Scientist: A tyrosine on one helix of the transcription antitermination protein NusB, from Burkholderiales, meets both helices of our minibinder.

The target sequence is MSQKSARRRAREYALQGLYQWLLSQEESGVVNAHIRSTVGFEKADSGHFDLLLSGAINQAETLRELFGPFIDRPVTELSPVEHAILLFATYELVNCAEIPYKVVINEAVEVAKQFGGTDGFKYVNGVLDQVAAQVRPLEFRK

The starting binder is SEEEERRRRELEEAKERAGEEHRRTIRSRRARGKLDPDLLYRLTQLWFRMMEAESMEELERILEEYRRQ

Backbone model:
Amino acid sequence: MSQKSARRRAREYALQGLYQWLLSQEESGVVNAHIRSTVGFEKADSGHFDLLLSGAINQAETLRELFGPFIDRPVTELSPVEHAILLFATYELVNCAEIPYKVVINEAVEVAKQFGGTDGFKYVNGVLDQVAAQVRPLEFRK
Amino acid sequence: SEEEERRRRELEEAKERAGEEHRRTIRSRRARGKLDPDLLYRLTQLWFRMMEAESMEELERILEEYRRQ
Repeated sequence: MSQKSARRRAREYALQGLYQWLLSQEESGVVNAHIRSTVGFEKADSGHFDLLLSGAINQAETLRELFGPFIDRPVTELSPVEHAILLFATYELVNCAEIPYKVVINEAVEVAKQFGGTDGFKYVNGVLDQVAAQVRPLEFRK
Repeated sequence: SEEEERRRRELEEAKERAGEEHRRTIRSRRARGKLDPDLLYRLTQLWFRMMEAESMEELERILEEYRRQ
């Protein structure tokens, strides 16, 4: 079995943190502390985890405005897993230009396959393709 | 192999049922005002561990712990 990368682990932990945040409305620092106490967290890229969690929480409304035109229901009706994935992946598309958009989307799709409902990864893929076209138009056209 | 595919499908179906149980649990506890942040964290962690399980035995062991919360 291949070893999961530290960066992928960071995205999975970001999902867990955003999931908890969406359901609990706790402050980001409290959520961060909960996730970091997880056995095995040391295998993750903690800097990338911090970036995704803090960035997605602090910019949540802006991020929702970016992916909102491309979802088929109100944001409040997204499953918490889908909502969290769209938040951190949209954040990565906007703020992590060094990561190719295809990598951002593929990683989000893999997280959706692991933790989402049946076929939820297709929905995530379709939404993020449209977000990428909008926020990275030059890279997307290549 | 066909047997590996059957076992994989069975595990995925069990994970789907576990996800449904998790969602029901969260909804019920929230409605009753019995879902503090520490409990939410513990239940969510156990659910994510179930989604990473590689066998029915492993999944069932974690689900048992989940139900004791």

Colleague: That tyrosine is Y19. The structures are computed, and every effect on binding comes from a calculation, not an experiment. Each step alters the incumbent, the best binder so far.

Scientist: What happens with E16S in the first helix plus P37M in the second?

Colleague: The pair ranks worse. S16 gives up a faint contact with target T118, while M37 keeps proline's contact with target E26 and adds S24. Binder R30 and D38 lose hydrogen bonds, but neither swap can be singled out.

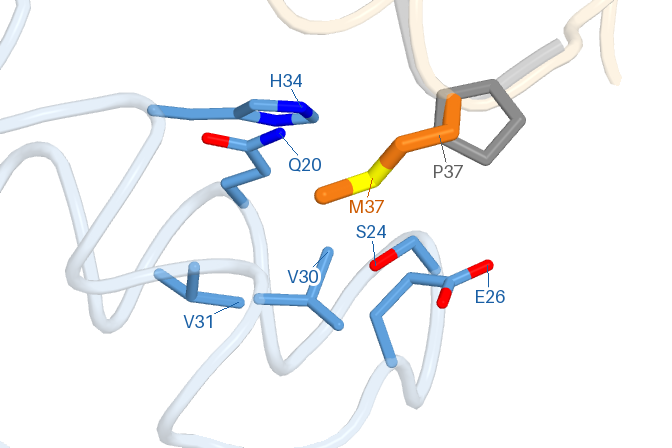
P37M near target S24 and E26, with the old side chain gray, the new one orange and target residues blue. Only one of the repeated predictions is pictured each time, with dashes for its possible hydrogen bonds; only those that persist from model to model count as bonds in the text.

Scientist: And F48Y, in the second helix?

Colleague: Predicted affinity falls. Phenylalanine lies against target L15, Q16 and F115. Tyrosine hydrogen-bonds to target E12 but leaves L15, so the hydroxyl may draw the ring from a favorable nonpolar contact.

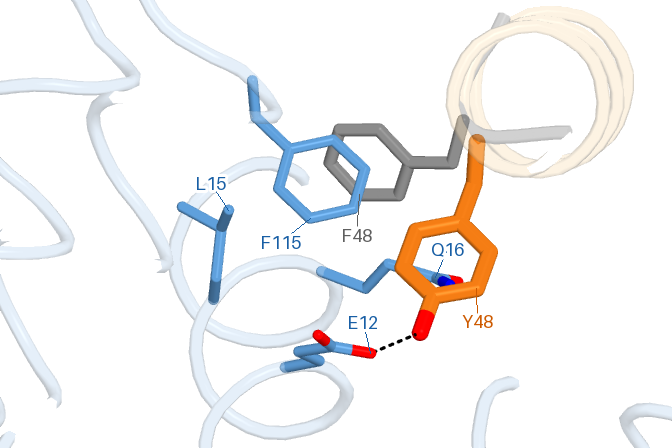
F48Y among target E12, L15, Q16 and F115.

Scientist: What about E52I, one turn along?

Colleague: It is predicted to be tolerated, without gain. Glutamate forms a salt bridge with target K4 but sits near the like-charged E12. Isoleucine removes both interactions, which perhaps cancel, and rests on target Q114 and F115.

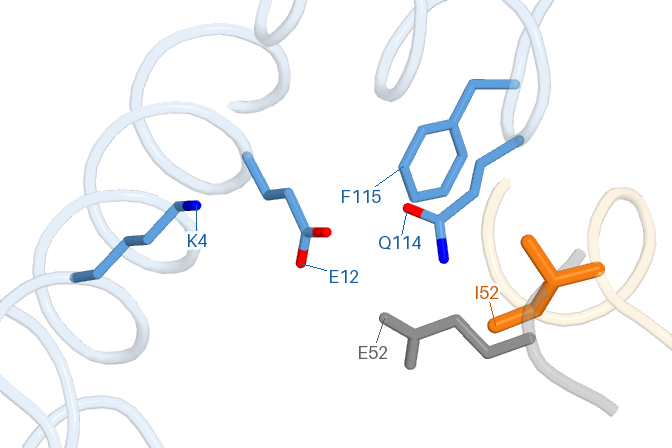
E52I with target K4, E12, Q114 and F115.

Scientist: Suppose we combine E16A and L40E.

Colleague: That ranks far worse. No reliable bound arrangement emerges, so new contacts can't be described. E16 only grazed target T118, whereas L40, in the second helix, lay against target Q20, L23 and S24. A charge there may be costly, though this step doesn't separate the swaps.

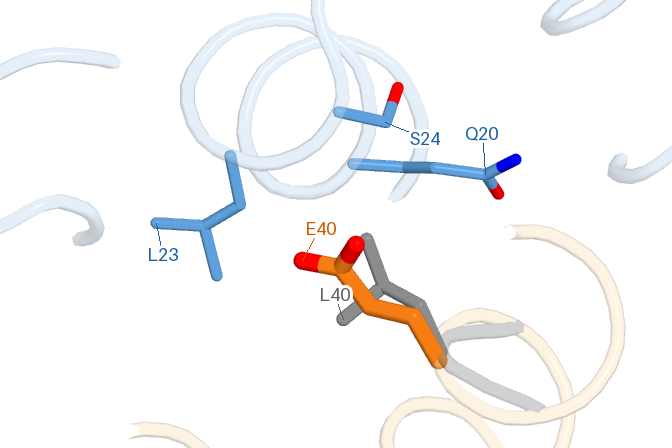
L40E overlaid on the earlier design's pose, beside target Q20, L23 and S24.

Scientist: How does I26F fare, in the first helix?

Colleague: It is predicted to diminish binding. The ring leans on target L23, which isoleucine hardly reached, while binder R30 stops packing there. It may simply displace a neighbor.

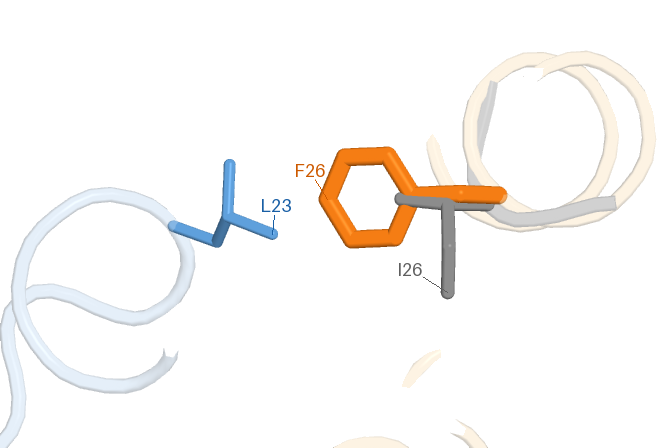
I26F beside target L23.

Scientist: What does Y41F do, in the second helix?

Colleague: Predicted affinity rises, and this becomes the incumbent. Tyrosine hydrogen-bonded to target S37, T38 and the H34 backbone. Phenylalanine forfeits those bonds but stays against H34 and I35, and a backbone hydrogen bond to target Q20 appears. The hydroxyl's bonds perhaps didn't repay the cost of shedding its water.

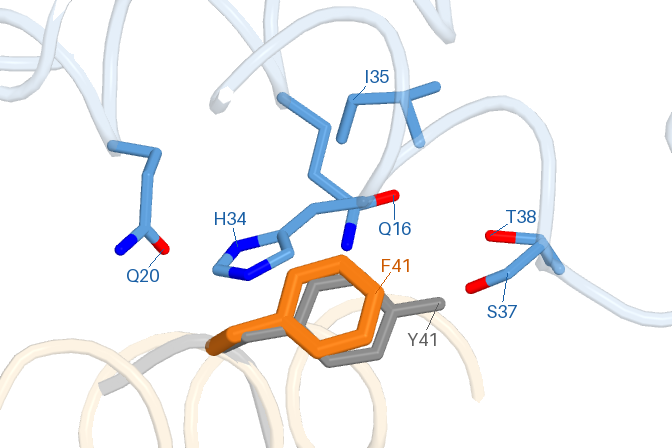
Y41F with target Q20, H34, I35, S37 and T38.

Scientist: And R30Y in the first helix with T44V in the second?

Colleague: The ranking holds about level, so the incumbent stays. Y30 packs against target L23, which arginine now only brushes, and V44 adds target Q16 to threonine's Y19 contact. Two backbone hydrogen bonds to target Q20 disappear, possibly offsetting that.

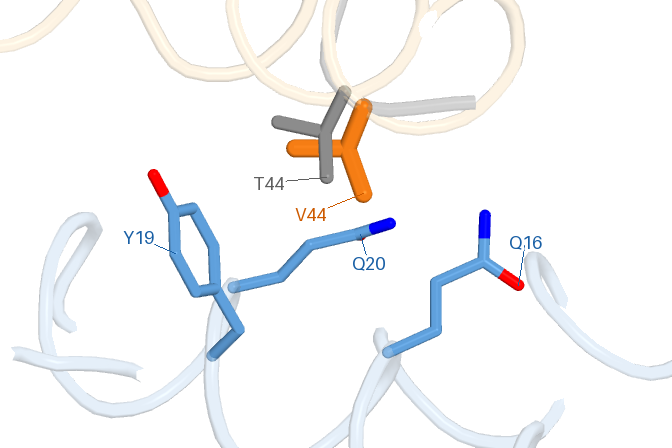
T44V near target Q16, Y19 and Q20.

Scientist: What comes of H22L, in the first helix, with P37N?

Colleague: Predicted affinity is essentially unchanged. L22 loses histidine's hydrogen bond to target Y19. N37 touches target S24 and hydrogen-bonds to E26, replacing proline's packing on E26 and backbone bond to Q20. Gains and losses may balance.

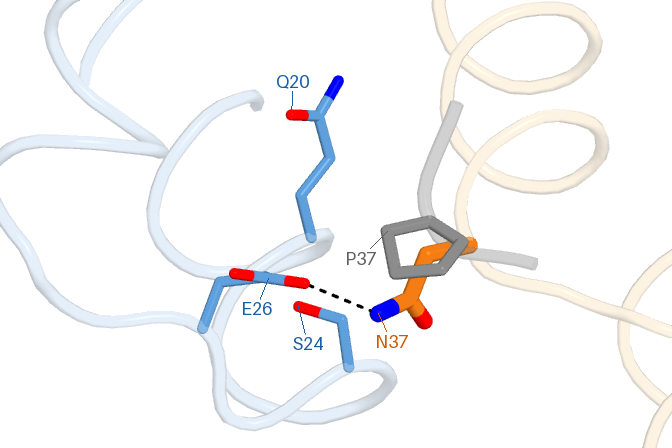
P37N beside target Q20, S24 and E26.

Scientist: And E54F, in a loop?

Colleague: It is predicted to be neutral. Neither side chain holds a lasting contact with the target, so the ring presumably has nothing to settle against.

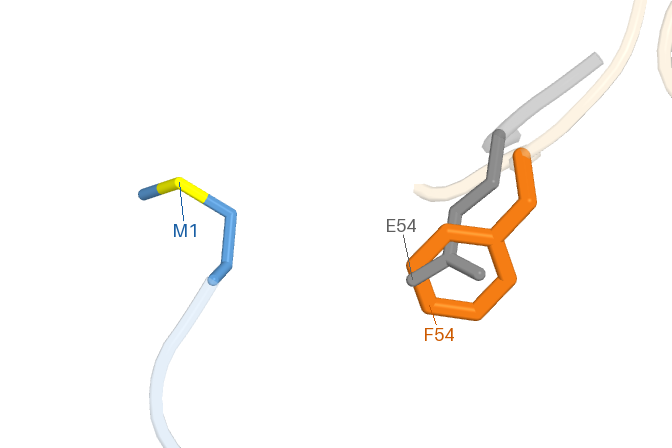
E54F with target M1.

Scientist: What of W47Y, in the second helix?

Colleague: It ranks about the same. Tryptophan touches target Y19 and V81. Tyrosine keeps Y19 and exchanges V81 for a hydrogen bond to the target's F115 backbone, apparently an even trade.

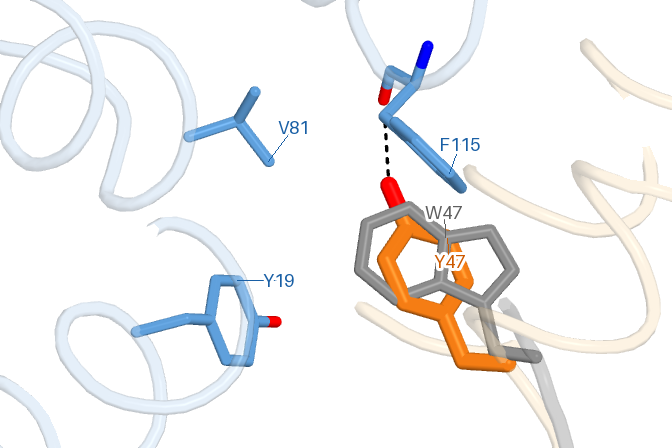
W47Y among target Y19, V81 and F115.

Scientist: How about L40Q alone?

Colleague: It is predicted to be severely damaging. Of leucine's target partners Q20, L23 and S24, glutamine keeps only L23, and binder F41 slips off target I35. Together with the glutamate variant, this suggests the spot needs a hydrophobic side chain.

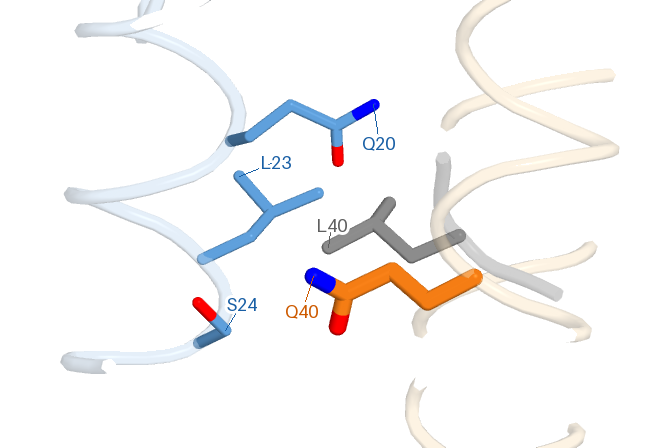
L40Q beside target Q20, L23 and S24.

Scientist: And F41S, next door?

Colleague: That ranks worse. Serine only skims target Q20 and H34, and seems too small to replace the ring's packing against H34 and I35.

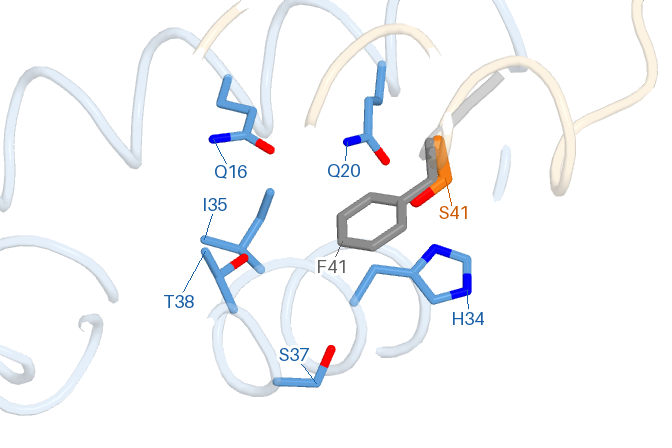
F41S with target Q20, H34 and I35.

Scientist: What does W47F do?

Colleague: It is predicted to boost binding and joins F41 in the incumbent. The smaller ring keeps target Y19 and V81, and binder F48 now reaches Y19 too. That extra contact also appeared with W47Y, which brought no gain, so the contacts don't fully explain the result.

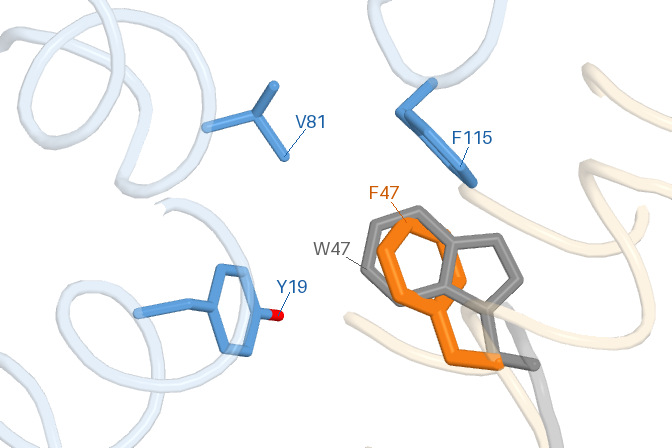
W47F among target Y19, V81 and F115.

Scientist: And P37H with T44N?

Colleague: The pair is predicted to be advantageous, and both swaps carry forward. Histidine keeps proline's packing on target E26 and adds a hydrogen bond to it, while asparagine touches target Y19 as threonine did. The new bond could help, but neither swap appears alone, so the credit stays with the pair.

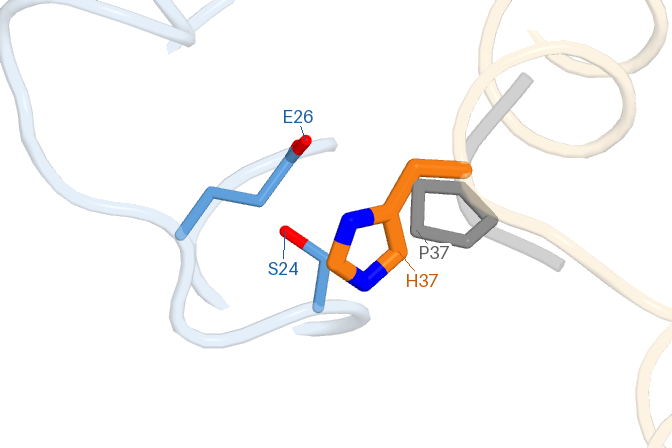
P37H near target S24 and E26.

Scientist: What happens with F47N?

Colleague: Predicted affinity falls sharply. The model can no longer place the binder with confidence. A small polar amide probably cannot replace an aromatic ring against target Y19 and V81.

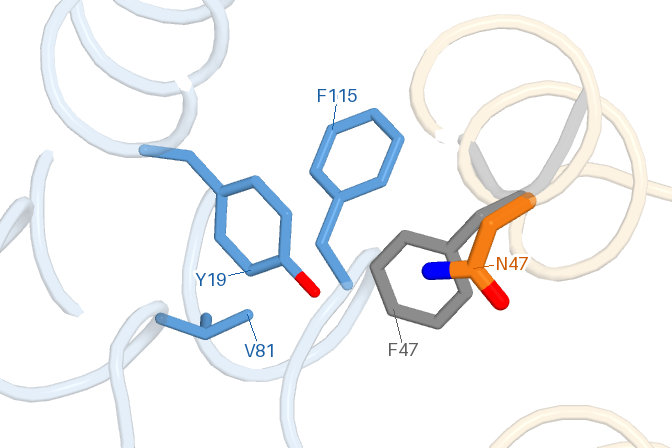
F47N overlaid on the earlier design's pose, near target Y19, V81 and F115.

Scientist: And F41I?

Colleague: It ranks worse. Isoleucine keeps target H34 but loses I35, and the binder's Q45 and E52 lose their links to target T38 and K4. Being hydrophobic seems insufficient without the ring's reach.

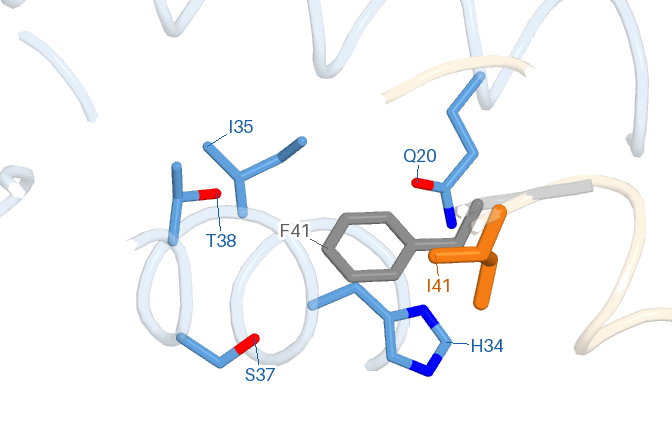
F41I with target H34, I35 and T38.

Scientist: Which design comes out best overall?

Colleague: The one carrying P37H, Y41F, T44N and W47F, which ranks far better than the start and has a confidently predicted interface.

Its sequence is SEEEERRRRELEEAKERAGEEHRRTIRSRRARGKLDHDLLFRLNQLFFRMMEAESMEELERILEEYRRQ

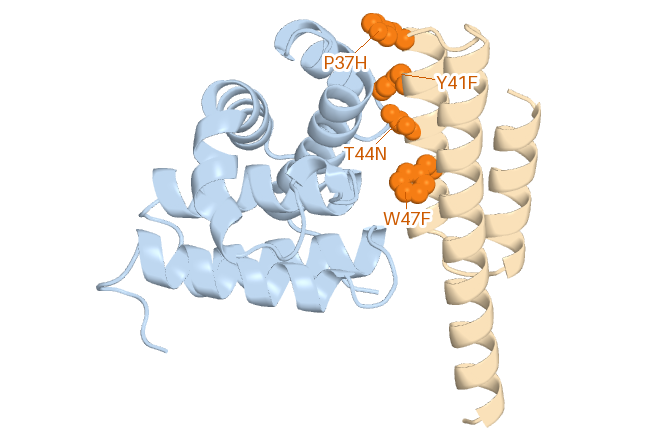
The final complex, with the target pale blue, the binder pale orange and side chains that differ from the start as orange spheres.

Scientist: So what does this target want from a binder?

Colleague: The predictions favor a hydrophobic face on the binder's second helix. That means leucine at 40 against target L23 and S24, and three phenylalanines: 41 against target H34 and I35, 47 against Y19 and V81, and 48 against L15, Q16, Y19 and F115.

Around that face, they favor H37, hydrogen-bonded to target E26, in combination with N44 against Y19. Binder positions 52 and 54 look more forgiving.

They disfavor polar or charged replacements at 40, a small polar residue at 47, serine or isoleucine at 41, a ring at 26, and a hydroxyl on the rings at 41 and 48, even though it makes hydrogen bonds.